The target is a bacterial mRNA interferase.

Target sequence: MDARQIPRFGEVWQAELDPAVGHEQAGTRPVIIVSTDGFNQNSSRLVFVAPVTRRDRRNPLHVPISASQSGLRYSSLALCDAVRSISTDRLRFWIGTIDRSVMDEIGDRLRIVLRL

Starting nanobody, numbered sequentially along the chain: DVQLVESGGGSVQAGGSLRLSCAASGKTDDVVVMGWFRQAPGKEREGVAAGNRNDGETYYADSVKGRFTVSLDNAENTVYLQMNSLKPEDTALYYCAALDLRAVGPDVWPAYIYWGQGTQVTVSS

Predicted starting complex, target first:
């Protein structure tokens, strides 16, 4: 789906994260939109995202997601310690929507990381 | 390799309806999303609607919400677009698209997008 569409909270998109610097998550991968719909509509084409990985490092800031909870074919993890602002120009294709229960767990981790 | 065959385009007056179909064949096991894009003359291609084959979730561009309905028939590898309350602004070449998303490693998620040939939709005032 076209990046001119405003992405919504909880959506999963295929994104291009290259070029990246240092320890940033890089490459083409799914990301979860974690910014609010209000921010997404009013930002100058910016969203906050949590990247997705299949690598389980047993990190408490990584939220497990079953395939049925994301619309992806594989179980995966949301990287709440790698949340970043990106241009919506990096979003290539809509994939699905994350279950509310998983988004609540992501929210809990972000509250911890960001002392909210 | 995935092949997409579209049908259902045509001309209609404003307020009318059309139904587009797109059947996928070939190596469709890794196709996660099927959907529709459109391109009007002089404009960039934009996403219209899509369905996720794994969970049935749908996506709509804001400009078509409430008027268009996407649906999937996974047994027939087919996506439909029911277009109601058509407006002249909906005039475009409509493309079927299929997203083949496979993970080849924990952080390697190549995405392949297959495209149909497009079917013209023309909405006259």
């Amino acid at each position: 789906m076209d990046a001119r569409q405003i992405p919504r909270f909880g959506e999963v998109w295929q994104a291009e994260l290259d070029p990246a610097v240092g320890h940033e998550q890089a490459g083409t991968r799914p990301v979860i939109i974690v910014s609010t719909d209000g921010f997404n509509q009013n930002s100058s084409r910016l969203v906050f995202v949590a990247p997705v990985t299949r690598r389980d490092r047993r990190n408490p800031l990584h939220v497990p997601i079953s395939a049925s909870q994301s619309g992806l074919r594989y179980s995966s993890l949301a990287l709440c310690d790698a949340v970043r602002s990106i241009s919506t120009d990096r979003l290539r294709f809509w994939i699905g929507t994350i279950d509310r229960s998983v988004m609540d767990e992501i929210g809990d981790r972000l509250r911890i990381v960001l002392r909210l | 390799d995935v092949q997409l065959v579209e049908s259902g385009g045509g001309s209609v007056q404003a307020g009318g309806s059309l139904r587009l179909s797109c059947a996928a064949s070939g190596k469709t096991d890794d196709v996660v999303v099927m959907g529709w894009f459109r391109q009007a003359p002089g404009k960039e291609r934009e996403g219209v609607a899509a369905g996720n084959r794994n969970d049935g979730e749908t996506y709509y561009a804001d400009s078509v919400k409430g008027r268009f309905t996407v649906s999937l028939d996974n047994a027939e590898n087919t996506v439909y677009l029911q277009m109601n309350s058509l407006k002249p602004e909906d005039t475009a070449l409509y493309y079927c698209a299929a997203l083949d998303l496979r993970a080849v490693g924990p952080d390697v998620w190549p995405a392949y997008i297959y495209w149909g040939q497009g079917t013209q939709v023309t909405v006259s005032s």

All structures and outcomes described here were predicted by computation rather than measured.

## Step 1: V33R, N54Q, D107Q

In predicted binding, the V33R/N54Q/D107Q variant fell far below the starting design, which remained the baseline. The binder's Val33 had rested against target Trp94 and Ile95, and its Asn54 had hydrogen-bonded to the backbone of target Gly71. Its Asp107 had formed salt bridges with target Arg29 and Arg55.

The variant could not be placed reliably, so its contacts were unknown. Adding charge beside a hydrophobic patch and neutralizing a salt-bridge partner were both plausible causes.

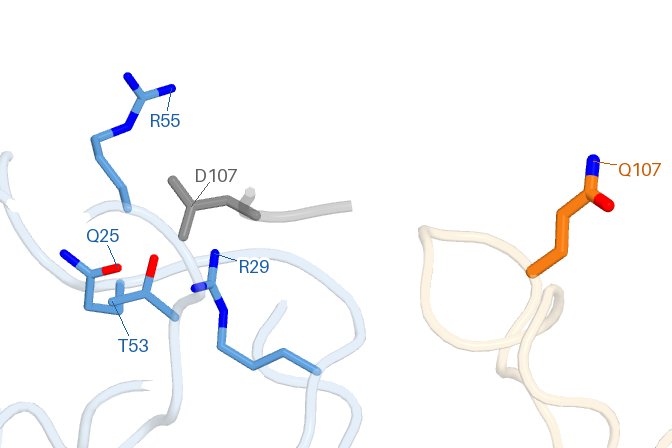
D107Q, overlaid on the earlier pose near target Arg29, Thr53 and Arg55, with the old side chain gray, the new one orange and target residues blue. Here and below, any dashes link polar atoms that lie close in one sampled model; the text goes by what most predictions agree on, which may be fewer bonds.

## Step 2: E57S

When E57S was introduced, the modelled complex was tighter, and the variant became the baseline. Glutamate and serine both lay against target Trp94, so the contacts did not explain the gain. A small, neutral side chain may have been easier to accommodate beside the indole ring than a carboxylate, which prefers to stay hydrated.

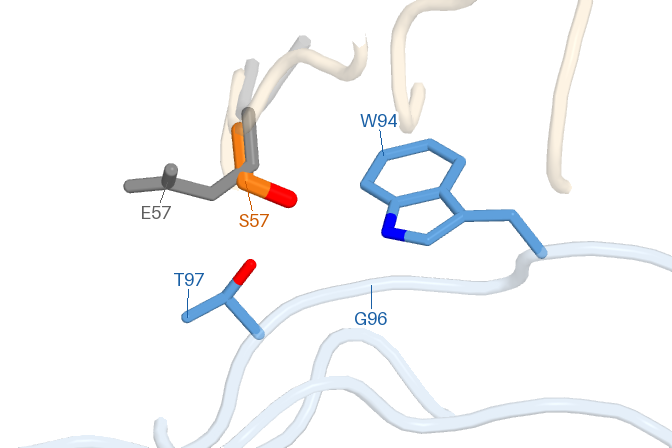
E57S beside target Trp94, Gly96 and Thr97.

## Step 3: Y59L

The Y59L variant was predicted to bind about as tightly as the baseline and was not kept. The binder's Tyr59 had touched target Gln5 and Trp94, whereas leucine retained only Trp94. Hydrophobic contact with the tryptophan was apparently sufficient here.

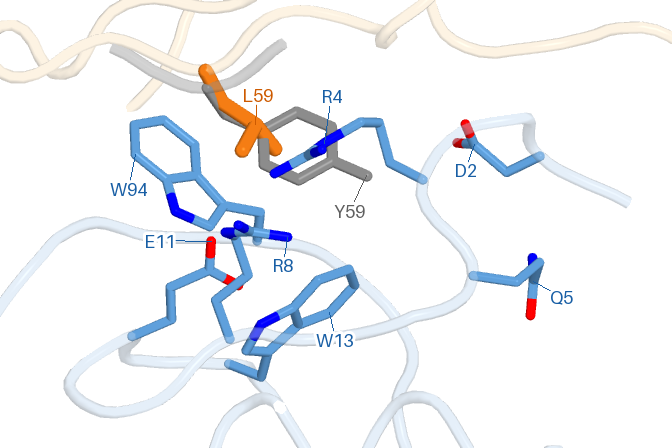
Y59L among target residues including Gln5, Trp13 and Trp94.

## Step 4: D55T, G105S

The D55T/G105S variant outperformed the baseline in computed binding, and both edits were carried forward. Binder position 55 exchanged a hydrogen bond to the backbone of target Gly71 for packing against target Ser68. Position 105, which had grazed target Arg54, made no lasting contact as serine.

Elsewhere, binder Tyr59 reached target Trp13, and binder Ala103 traded packing against target Arg54 for a backbone hydrogen bond to Tyr74. Its direct contact made threonine the likelier contributor, although neither edit was tested alone.

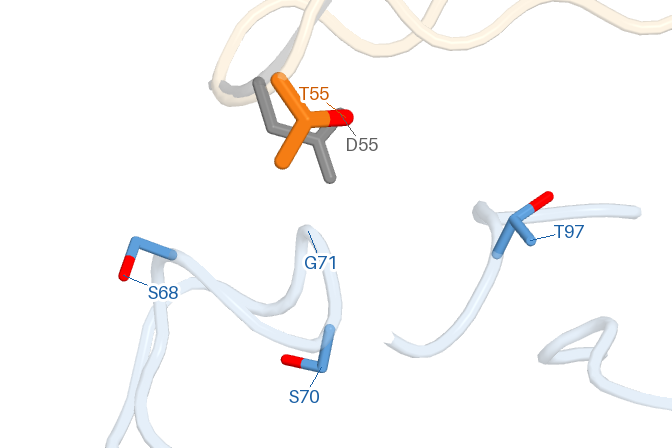
D55T beside target Ser68, Ser70 and Gly71.

## Step 5: P106A, D107R, W109F

With P106A, D107R and W109F in CDR3, the predicted complex was weaker, and the baseline stood. Binder Ala106 lacked the backbone hydrogen bonds that proline had made to target Thr53 and Arg54. Binder Arg107 lost the salt bridges to target Arg29 and Arg55 and lay against the latter, pairing like charges.

Binder Phe109 still contacted target Arg29, Pro30 and Val52, but lost backbone hydrogen bonds to Gln14 and Thr28. Charge reversal on this basic surface was an obvious suspect, though any of the edits could have contributed.

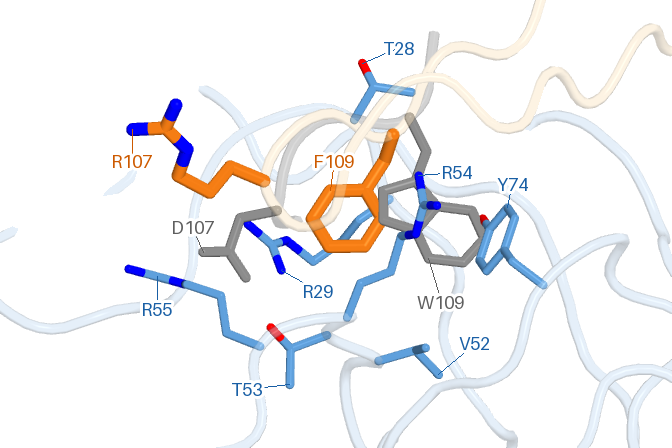
W109F and D107R near target Arg29, Val52, Arg54 and Arg55.

## Step 6: D100E, P110E

The D100E/P110E variant was expected to bind much as the baseline did and was set aside. Binder position 100 had no persistent contact with either side chain, and position 110 lost only glancing contacts with target Gln14 and Thr28. Neither glutamate found a partner, consistent with the unchanged result.

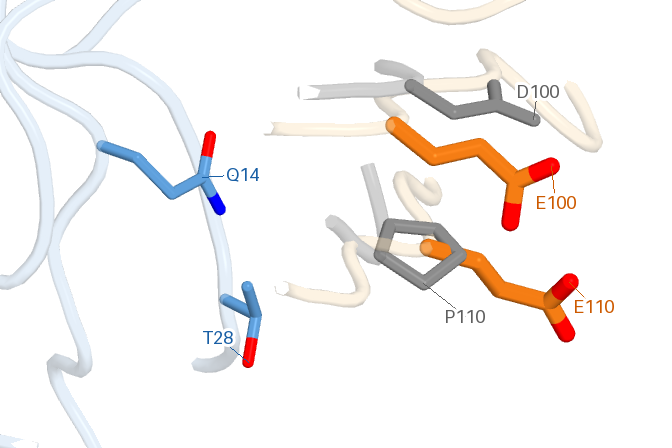
P110E and D100E with target Gln14 and Thr28.

## Step 7: D30Q, V31I, P110E

The D30Q/V31I/P110E variant surpassed the baseline in predicted binding and replaced it. Binder Asp30 had formed a salt bridge with target Arg73, whereas glutamine only brushed Arg73 and Tyr74. Binder position 31 remained without a stable contact, and Glu110 scarcely reached target Thr28.

These local changes did not explain the improvement. A shift in seating may have helped, since binder Val33 gained contact with target Phe93, and binder Phe37 with target Ala3 and Gln5, although other contacts were lost.

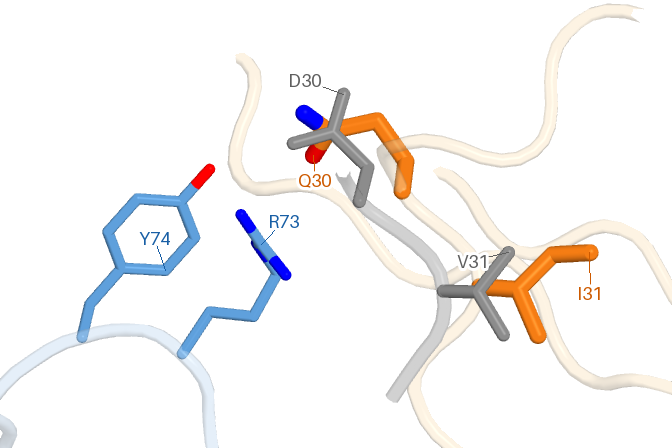
D30Q and V31I near target Arg73 and Tyr74.

## Step 8: N54Q, A111L

Introducing N54Q and A111L left the modelled complex about as tight as before, and neither was retained. Binder Gln54 hydrogen-bonded to the target backbone at Ala67 and Leu72 instead of Gly71. Binder Leu111 kept alanine's contact with target Gln14 and added Phe93. However, the packing that binder Val33 and Phe37 had gained in step 7 disappeared, perhaps offsetting these additions.

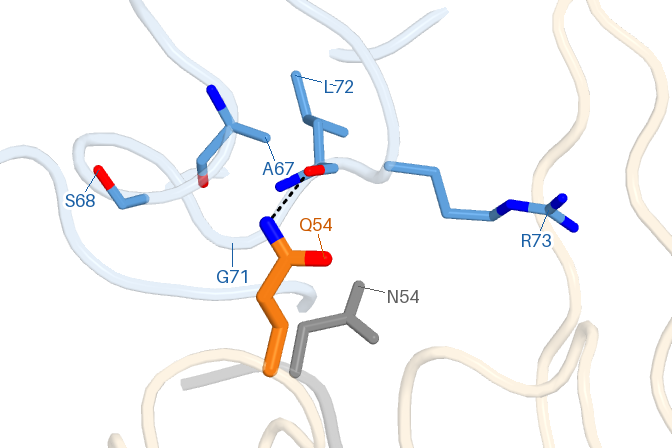
N54Q beside target Ala67, Gly71 and Leu72.

## Step 9: N52G

The N52G variant was predicted to bind far less tightly than the baseline and was discarded. Binder Asn52 had hydrogen-bonded to the backbones of target Gly71 and Ile95 while lying against Gly71 and Trp94. Glycine kept only a faint contact with Trp94.

This single edit showed the importance of the asparagine, whose amide probably tied two separate stretches of target backbone to CDR2. Glycine may also have loosened the loop.

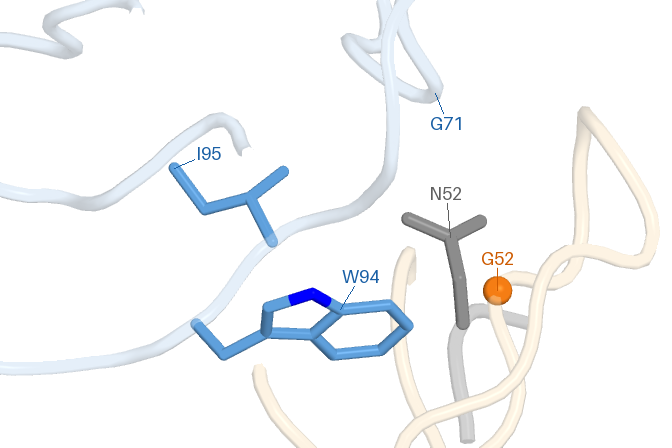
N52G with target Gly71, Trp94 and Ile95.

## Step 10: T55A, L101R

The T55A/L101R variant underperformed the baseline in computed binding and was dropped. Binder Ala55 only skimmed target Ser68, where threonine had packed. Binder Leu101 had made only light contacts, whereas arginine hydrogen-bonded to target Gln14 and pressed against Pro30 and Ile95. Placing a charge among these nonpolar residues may have cost more than the bond returned, but the loss of threonine could also have been responsible.

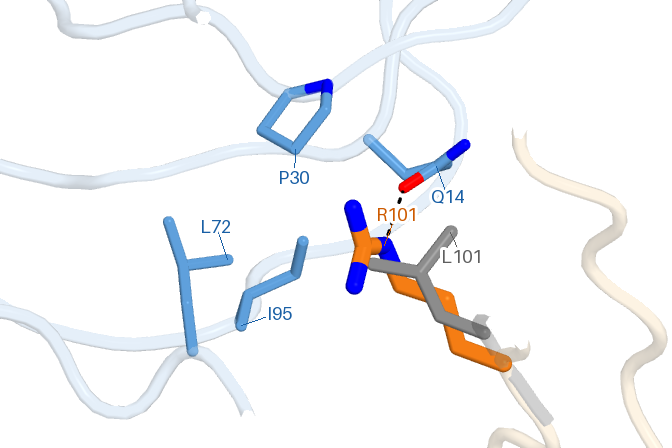
L101R among target Gln14, Pro30, Leu72 and Ile95.

## Step 11: N52S, Y59F

When N52S and Y59F were introduced, the predicted complex was far weaker, and the baseline was kept. Binder Ser52 touched target Trp94 but made neither of asparagine's hydrogen bonds. Binder Phe59 stayed against target Gln5 and Trp94 but, lacking a hydroxyl, lost the bond that tyrosine made to the backbone of target Ile6 in this baseline. Step 9 pointed to position 52 as the likelier cause, without excluding position 59.

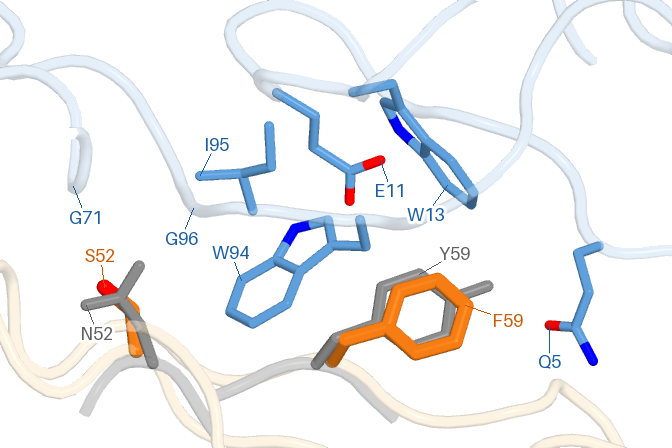
Y59F and N52S near target Gln5, Gly71, Trp94 and Ile95.

## Step 12: D29N, N52S, Y59R

The D29N/N52S/Y59R variant was expected to bind less tightly than the baseline and was not adopted. This time binder Ser52 hydrogen-bonded to the backbone of target Ile95, though still not to Gly71. Binder Arg59 preserved the bond to target Ile6 and formed a salt bridge with Glu11, while binder Asn29 gained a backbone hydrogen bond to target Arg73. These interactions may explain why the loss was smaller than in step 11.

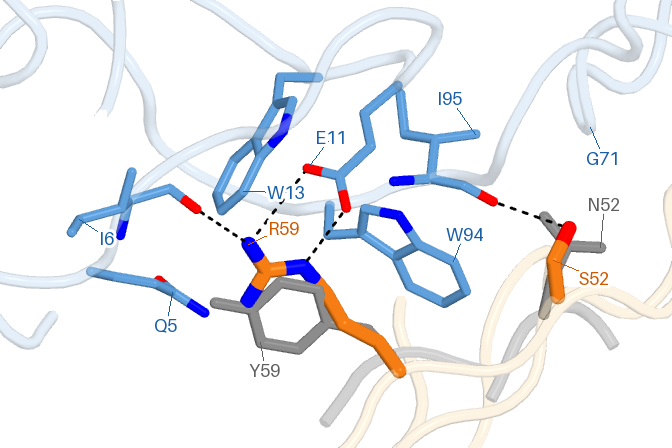
Y59R and N52S near target Ile6, Glu11, Gly71 and Ile95.

## Step 13: V32I, S57N, S105T

Predicted binding of the V32I/S57N/S105T variant paralleled that of the baseline, which stayed in place. Binder Ile32 reached further than valine, settling against target Arg73 and Ile95. Binder Asn57 maintained the contact with target Trp94, and binder Thr105 had no steady partner. The result fitted the idea that position 57 accepted compact, neutral side chains, while the added packing brought no net benefit.

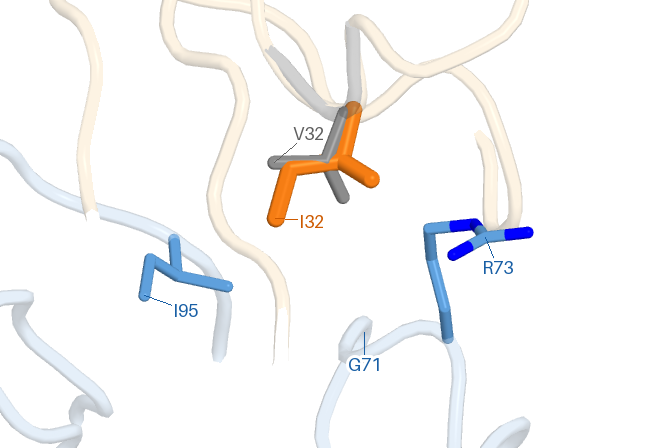
V32I beside target Gly71, Arg73 and Ile95.

## Step 14: A103T, S105G, I113S

With A103T, S105G and I113S, the computed strength of the complex was essentially unchanged, and the edits were left behind. Binder Thr103 added hydrogen bonds to target Arg54 and Tyr74, but nearby binder Pro106 lost its bond to target Thr53, possibly cancelling the gain. Binder Ser113 touched target Phe93, as isoleucine had. The tolerated return to Gly105 suggested that serine had contributed little in step 4.

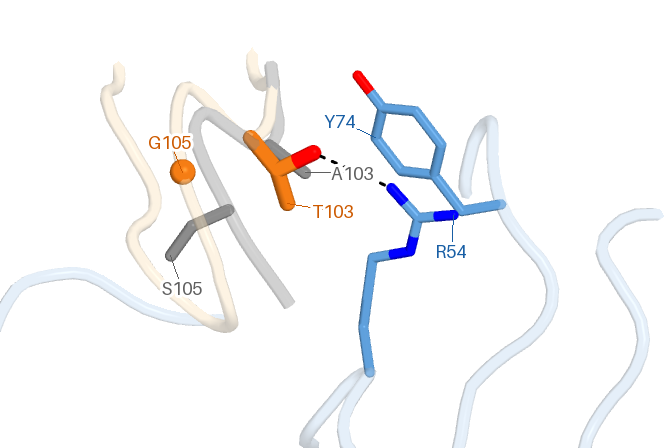
A103T and S105G near target Arg54 and Tyr74.

## Step 15: T58L

The T58L variant bound about as tightly as the baseline in the model and was not carried forward. Both side chains made only marginal contact with target Trp94, so the extra hydrophobic surface probably had little to pack against.

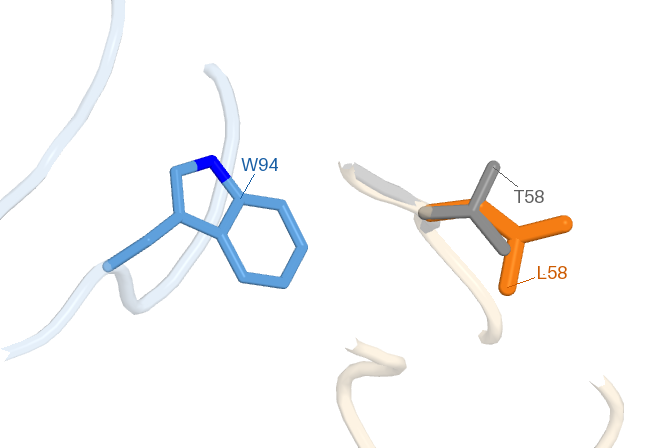
T58L near target Trp94.

## Step 16: G51L, T55Q, S105F

The G51L/T55Q/S105F variant matched the baseline in predicted binding and did not displace it. Binder Leu51, like glycine, hardly reached target Trp94, and binder Phe105 found no stable contact. Binder Gln55 hydrogen-bonded to the backbones of target Ser68 and Thr97 and lay against Ser70 and Gly71, apparently an adequate substitute for threonine's packing.

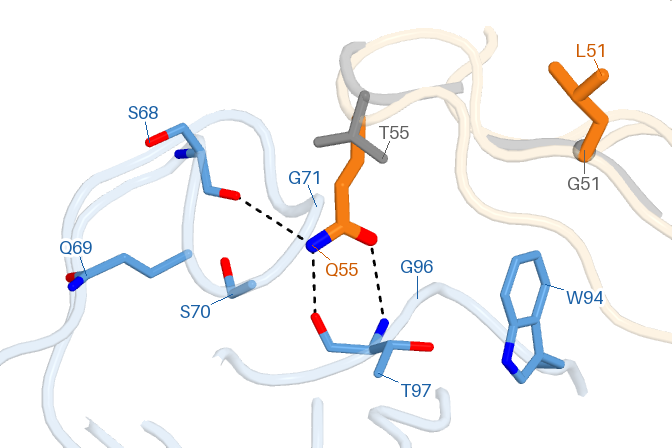
T55Q and G51L near target Ser68, Gly71, Trp94 and Thr97.

## The resulting design and its lessons

The best design came from step 7. It carried D30Q, V31I, D55T, E57S, G105S and P110E, and its predicted binding was far better than that of the starting nanobody.

Final sequence: DVQLVESGGGSVQAGGSLRLSCAASGKTDQIVVMGWFRQAPGKEREGVAAGNRNTGSTYYADSVKGRFTVSLDNAENTVYLQMNSLKPEDTALYYCAALDLRAVSPDVWEAYIYWGQGTQVTVSS

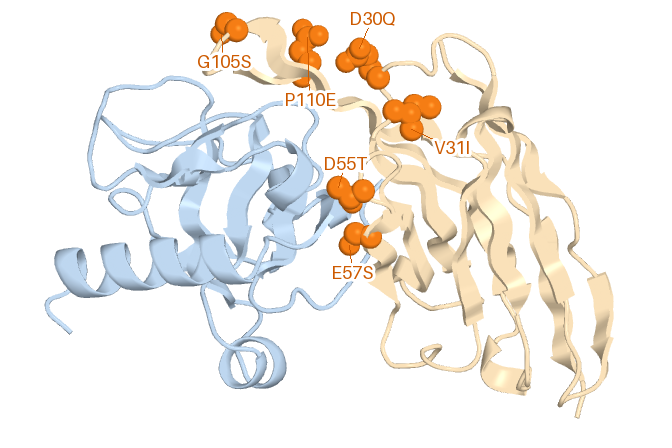
The final complex, with the target pale blue, the binder pale orange and side chains that differ from the start as orange spheres.

The predictions favored a binder that covered target Phe93, Trp94 and Ile95 with nonpolar and aromatic side chains, here Val33, Phe37, Tyr59 and Leu99. Beside this patch, the clearest preference was for binder Asn52, bridging the target backbone at Gly71 and Ile95. Neutral polar residues suited nearby binder positions: serine or asparagine at 57, and threonine or glutamine at 55.

In CDR3, the models favored keeping Pro106, an acidic Asp107 and a large aromatic Trp109 against the target surface around Arg29, Arg54 and Arg55, although these were tested only in combined edits. Binder positions 58 and 105 tolerated change.

The predictions argued against shortening binder Asn52 and, less directly, against removing the negative charge at 107 or placing arginine at 33 or 101. Additional contacts often left predicted binding no better, particularly when established ones were lost in exchange.